# Shaping a minibinder for 2-oxoglutarate ferredoxin oxidoreductase subunit gamma

Our target is the gamma subunit of a bacterial 2-oxoglutarate ferredoxin oxidoreductase.

Here is its sequence: MPENRASASMHHEVIIAGFGGQGVLTLGSTLAEAAVLEGREVVWTPAYGAEMRGGPSFCTVIVSSSAIGSPVVASADTAIIMDRLSLPKYQRQVRPNGALLVNSSLVDTAEITAAARWYAIRANHLAEEVGDARTANMVMLGAFLALTRLVRVEAVVEALRHTLPARRHHLIPLNEAALAAGDRALAASAV

And here is our starting minibinder: MSENKIEVEIIETENSIILYVKLSLGGSEIINEMTVFSRSQKPDEVIKLFLEFIEYVIKEEEEEQ

Backbone model:
């Protein structure tokens, strides 16, 4: 029998950035919870500092097969950019061999200057097609999972039972549809 | 006096250690959280991560002045 986590080494650092109301923190906490369900070591660090009052929002997630030695993400393996105002700062915080995942419903891809490979997802448009514009964060998470395969979609769906109040569990199929829409969109956006 | 202060609440659950932090620098209150989901790390290892995180936050706030 193959060994579980010990047979595969992995370490992935993610920055998620956007604006209040876009579900940035929910995106990060759902990813973190899914990684825990798959037996990974995880550090989740939400926004800090005085400038985070109201408007801008960000968080970081570190997922590893082994103990995490530093909680700081100075250069990410993947940056998920939800809005136009987040792009200038956070595109500079992705490693050159990393990936930038951009919500092109709100971000003009002509403004991308990062050396990293980038992918454009019309997350707001796709969320509306799924049935609720508020699922744009799950569209972006679905695209992220298709890109990185960091955790299985099944673990994310189970994590939603932890991150959504019980009265909203009937919305899980909608969020699952949004995850699938993001997965399909990543395949179509590959340049 | 409006000095530098740190207040920490540490909550241990089955699979995580959650640190709620109130950090005040020169009277300005900064609130933050660090959540470590770990099945292998011990409390003293998580405390080391916390101290490194707080040092990083303090340095960033000082550079903004």
């Amino acid at each position: 029998m193959p060994e579980n986590r010990a047979s595969a080494s992995m370490h992935h650092e993610v920055i998620i950035a956007g604006f209040g109301g876009q579900g940035v923190l929910t995106l990060g906490s759902t990813l973190a919870e899914a990684a825990v369900l798959e037996g990974r070591e995880v550090v989740w660090t939400p926004a800090y500092g005085a400038e985070m009052r109201g408007g801008p929002s960000f968080c970081t997630v570190i997922v590893s097969s082994s103990a995490i030695g530093s909680p700081v993400v100075a250069s990410a393996d993947t940056a998920i950019i939800m809005d136009r105002l987040s792009l200038p700062k956070y595109q500079r915080q992705v490693r050159p061999n990393g990936a930038l995942l951009v919500n092109s419903s709100l971000v003009d891809t002509a403004e991308i200057t990062a050396a990293a490979r980038w992918y454009a997802i019309r997350a707001n448009h796709l969320a509306e097609e799924v049935g609720d514009a508020r699922t744009a964060n799950m569209v972006m998470l679905g695209a992220f999972l298709a890109l990185t395969r960091l955790v299985r979609v099944e673990a994310v769906v189970e994590a939603l039972r932890h991150t959504l109040p019980a009265r909203r569990h009937h919305l899980i199929p909608l969020n699952e549809a949004a995850l699938a829409a993001g997965d399909r969109a990543l395949a179509a956006s590959a340049v | 006096m409006s000095e530098n202060k740190i207040e920490v609440e540490i909550i241990e659950t089955e699979n995580s250690i959650i640190l709620y932090v109130k950090l005040s620098l020169g009277g300005s209150e900064i609130i933050n959280e660090m959540t470590v989901f770990s099945r292998s790390q011990k409390p003293d290892e998580v405390i080391k991560l916390f101290l490194e995180f707080i040092e990083y936050v303090i340095k960033e706030e000082e550079e903004e002045q």

Every structure, and every gain, loss or tie in binding, is computed rather than measured.

## The third strand and the helix

We begin with M34->R on the binder's third strand, together with F53->M and E60->L on its helix. Our model suggests that these edits hinder recognition of the target. In the starting design, our baseline for now, the ring of F53 rests against target T45, Y48 and P71, while M34 and E60 only graze target W44 and Y48, respectively. The variant cannot be placed reliably on the target. Losing the ring is a plausible cause, but we cannot separate it from the other edits.

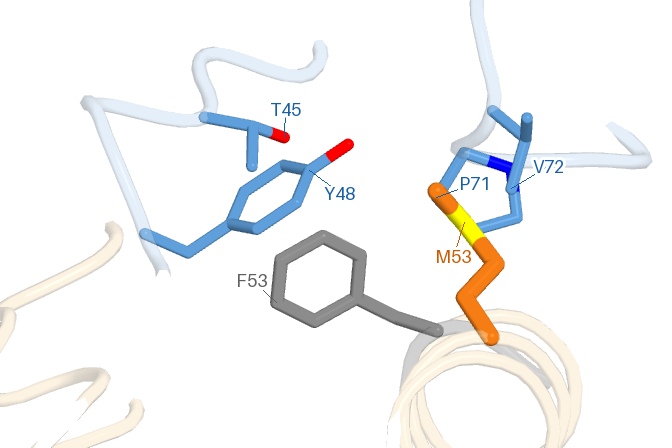
F53->M, laid onto the earlier pose near target T45, Y48, P71 and V72, with the old side chain gray, the new one orange and target residues blue. These views use one predicted model apiece and draw its polar contacts as dashes; the text counts only contacts that most of the models share.

Next comes T35->Y, on the binder's third strand. In this variant, the predicted hold on the target is weaker. The threonine only brushes target V43 and W44, and with tyrosine no dependable binding arrangement emerges. Perhaps the ring is too bulky here.

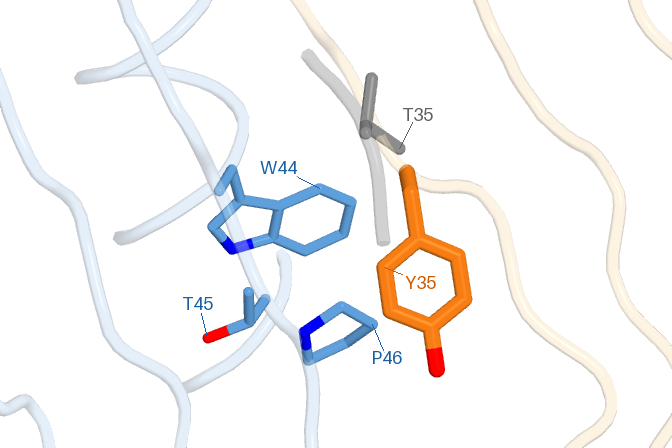
T35->Y beside target W44, T45 and P46.

Earlier on the same strand, we have I31->A, whose computed effect on binding is unfavorable. The isoleucine has no consistent contact with the target, and the variant's placement is uncertain, so contacts don't explain this result. Isoleucine generally suits a strand better than alanine does, so it may support the binder's own fold.

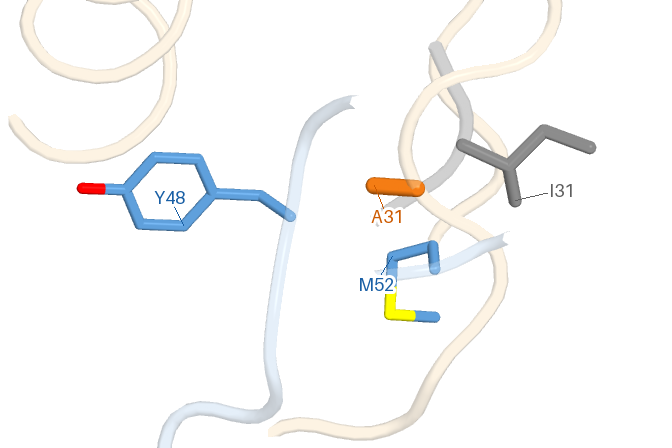
I31->A near target Y48 and M52.

The next design combines T35->F on the strand, Q41->K in the following loop and L49->V on the helix. Our model suggests that the combination impairs recognition. In the baseline, binder L49 lies against target G69 and S70, Q41 skims target E41 and I68, and T35 is only lightly engaged. The variant finds no convincing position. The shorter valine might fall short of the target, or the new ring might crowd it, but neither is isolated here.

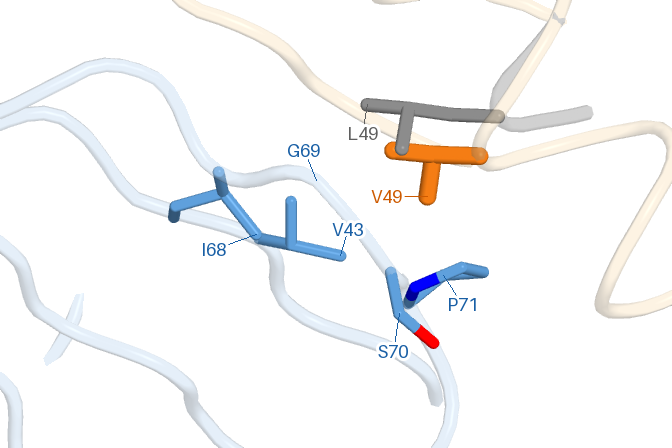
L49->V, laid onto the earlier pose, with target V43, I68, G69, S70 and P71.

Now take F53->S alone, on the binder's helix. The hold on the target is predicted to be weaker, so the starting design remains our baseline. The model cannot settle on a complex for this variant. Serine is small and polar, and presumably cannot replace the broad nonpolar face that phenylalanine offers target T45, Y48 and P71.

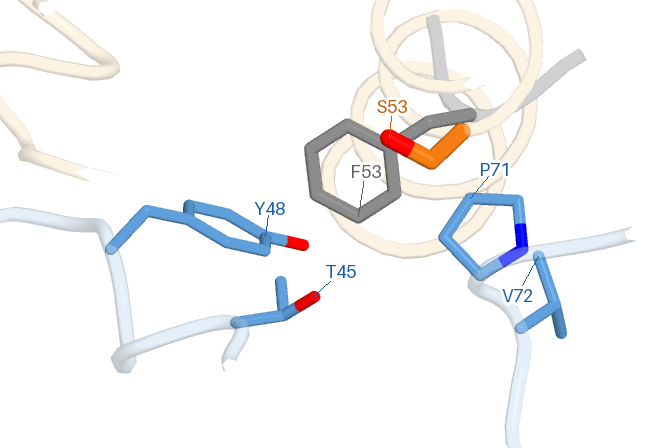
F53->S among target T45, Y48, P71 and V72.

Back on the strand, we try M34->K. Its predicted effect on binding is strongly favorable, and this design becomes the baseline. Where methionine hardly reaches target W44, lysine lies against it. Elsewhere, binder T35 now meets target P46, and binder S38 contacts target V42 and hydrogen-bonds to its backbone.

Lysine's long chain and positive tip can both suit a tryptophan ring, which may help seat the strand. Arginine is positive too, but we saw it only alongside helix edits, so that loss says little about this position.

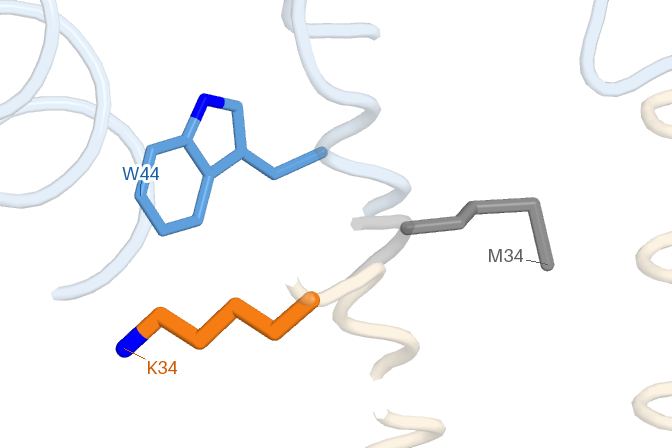
M34->K beside target W44, with the old binder laid onto the new pose.

With K34 in place, we turn to Y56->V on the helix. Our model suggests that it hinders recognition. Both side chains touch target V72, so the contacts offer no clear explanation. The larger tyrosine may cover that surface better, and valine is generally less comfortable in a helix.

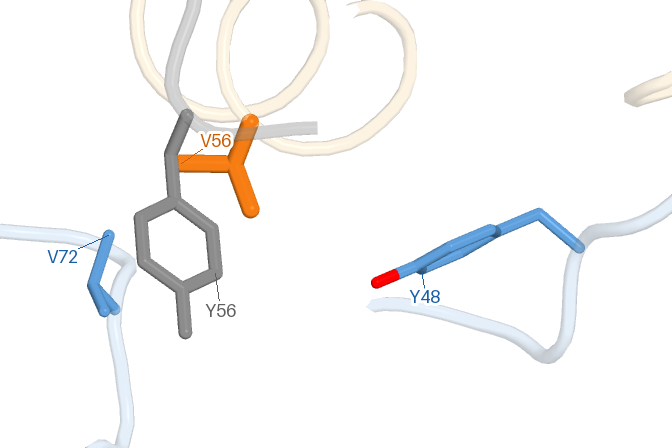
Y56->V with target Y48 and V72.

## The binder's loops

Consider N15->R, in a binder loop facing a target helix. In this variant, the predicted hold is about the same, and the baseline stays. Asparagine touches target V36, and the longer arginine reaches L37 as well. So an added contact need not bring an added benefit.

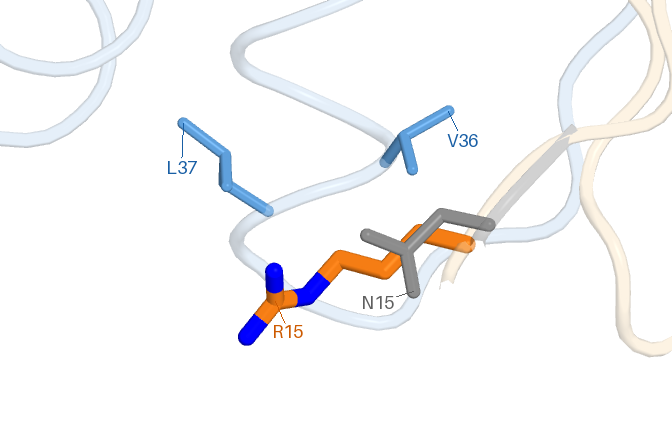
N15->R next to target V36 and L37.

In the loop after the third strand, we have Q41->I. Its computed effect on binding is strongly favorable, and we carry it forward with K34. Glutamine only grazes target E41 and I68, whereas isoleucine settles against E41, plausibly along the nonpolar part of that glutamate.

Notice what is given up. Binder S38 and S40 lose their hydrogen bonds to target E41, and binder T35 loses touch with target P46. Exposed hydrogen bonds compete with water, so close packing may be worth more here.

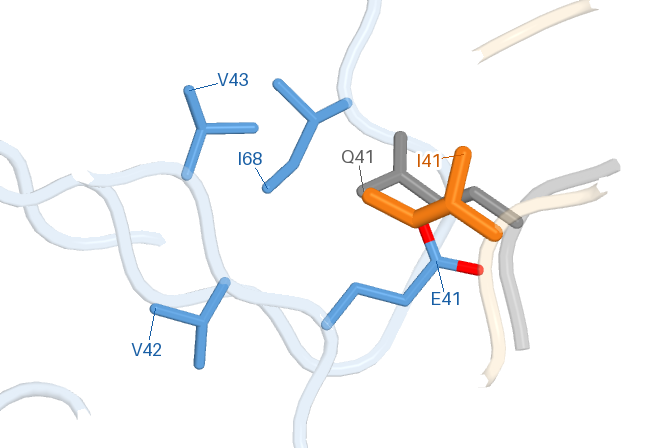
Q41->I with target E41, V42, V43 and I68.

## The strand pairing and its surroundings

Now three phenylalanines enter the binder's third strand together: I31->F, T35->F and V36->F. Our model suggests that they greatly hinder recognition. Yet each touches more of the target. Binder positions 31 and 35, by now against target Y48 and T45 respectively, both add P46. Position 36 keeps its packing and backbone hydrogen bond with target W44, and adds target A32, E33, V36 and V42. Binder E52 even gains a hydrogen bond to target S70.

The losses lie elsewhere: binder I30 no longer rests on target G49 and A50, and binder F53 leaves target P46. The combined bulk may shift the binder out of its fit, though we cannot blame any one ring.

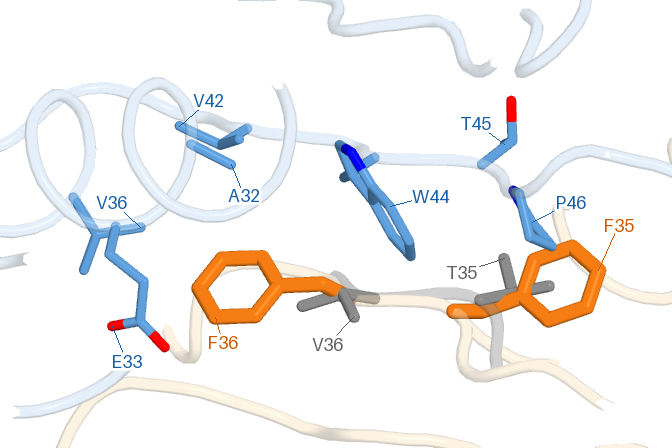
V36->F and T35->F with target A32, E33, V36, V42, W44, T45 and P46.

What about I30->F, toward the start of that strand? Here the modelled hold is weaker. Either residue forms a backbone hydrogen bond with target G49 and lies against G49 and A50, so the contacts leave this loss unexplained.

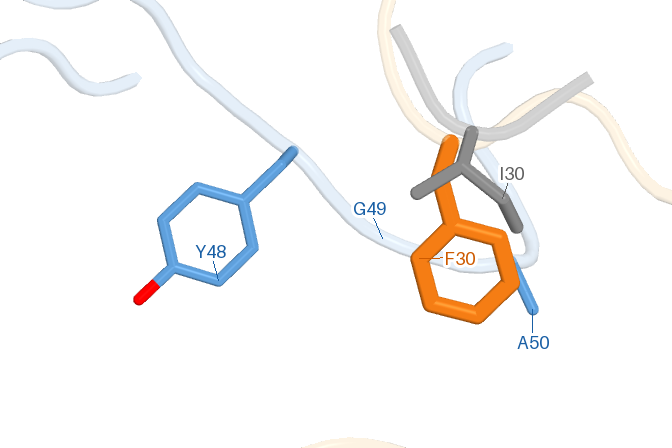
I30->F near target Y48, G49 and A50.

At the strand's other end is S38->A. Its predicted effect on binding is strongly unfavorable. Alanine preserves the contact with target E41 and V42, and the backbone pairing with V42. What it lacks is the hydroxyl through which serine also bonds to the V42 backbone. Meanwhile, binder S40 regains its hydrogen bond to target E41, and binder E60 loses its own to target Y48. We can infer that the S38 hydroxyl helps pin the strand in place.

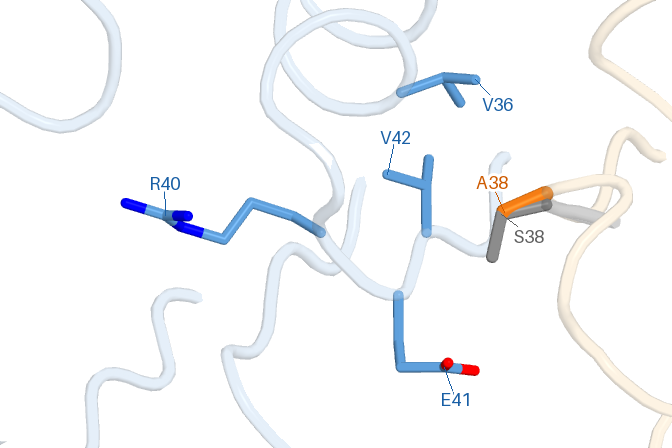
S38->A with target V36, R40, E41 and V42.

In the middle of the binder's strand, we try V36->E. Our model suggests that it impairs recognition. The packing and backbone bond with target W44 survive, and binder T35 recovers its contact with target P46. But the new carboxylate sits near target E33, and repulsion between their negative charges is the likely cost.

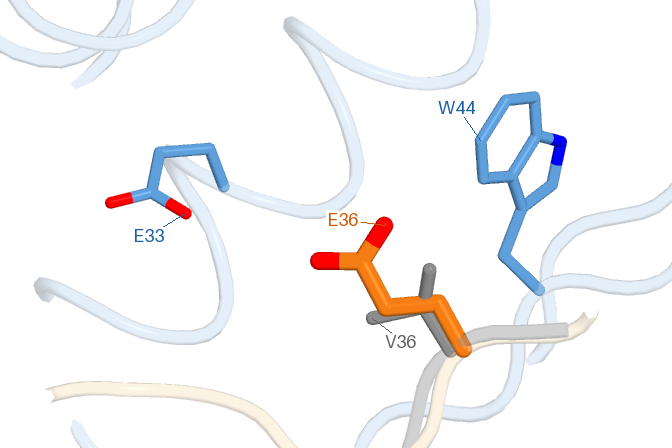
V36->E beside target E33 and W44.

The next design joins N15->R in the loop, T35->Q on the strand and E45->R on the helix. Its hold on the target is predicted to be stronger, and all three edits enter the baseline. R15 again extends from target V36 to L37. Where T35 simply touches target T45, Q35 also hydrogen-bonds to it and reaches P46. And where E45 has no lasting contact, R45 forms a salt bridge with target E41, leans on A67 and hydrogen-bonds to the backbone of I68. Binder F53 does lose touch with target P46.

Since N15->R alone made little difference on an earlier baseline, the new polar interactions are an appealing explanation. Still, we cannot divide the credit among these edits.

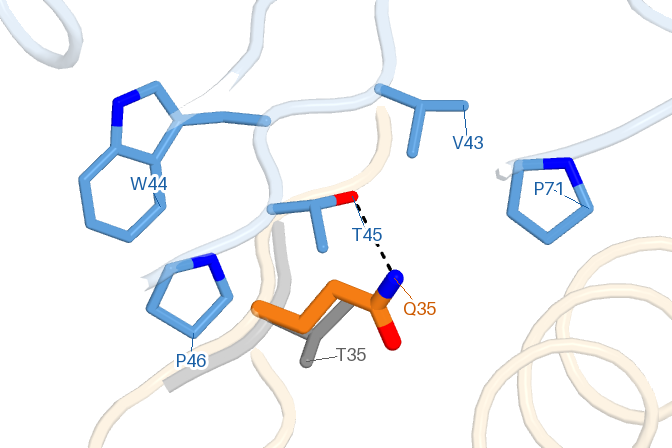
T35->Q with target V43, W44, T45, P46 and P71.

From this baseline, we make S38->P on the strand. Its computed effect on binding is strongly unfavorable, and the serine stays. Serine nestles against target E41 and V42, bonding to the V42 backbone through both its own backbone and its hydroxyl. The proline variant yields no trustworthy complex. Proline has neither a backbone NH nor a hydroxyl, and its ring fits poorly in a strand, so it probably disrupts the pairing.

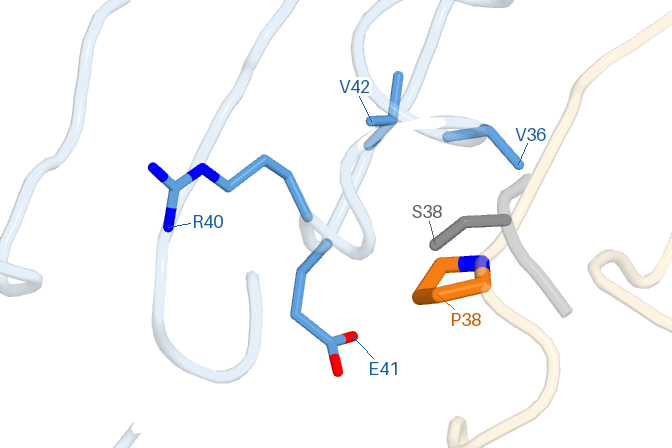
S38->P near target V36, R40, E41 and V42.

## The whole interface

Our best design carries N15->R, M34->K, T35->Q, Q41->I and E45->R. It is predicted to bind far better than the start, and its interface is modelled with confidence.

Its sequence is: MSENKIEVEIIETERSIILYVKLSLGGSEIINEKQVFSRSIKPDRVIKLFLEFIEYVIKEEEEEQ

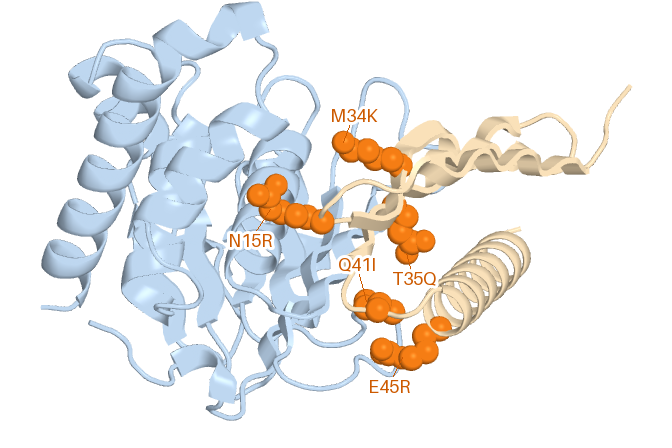
The final complex, with the target pale blue, the binder pale orange and the side chains that differ from the start as orange spheres.

So what does this target want? The predictions favor a binder strand whose backbone pairs with target G49, W44 and V42 through positions 30, 36 and 38. Along it, they favor isoleucines at 30 and 31, lysine at 34 against target W44, a compact valine at 36 and serine's hydroxyl at 38. Just beyond, they prefer a nonpolar isoleucine at 41.

On the binder's helix, they favor aromatic rings at 53 and 56, covering target Y48, P71 and V72. Glutamine at 35 and arginine at 45, offering a hydrogen bond to target T45 and a countercharge to target E41, are supported only as a group with arginine at 15.

And the predictions argue against loading the binder's strand with additional aromatic rings, putting a negative charge near target E33, shrinking the helix's aromatic side chains, or giving up the hydrogen bonds that serine 38 makes to target V42.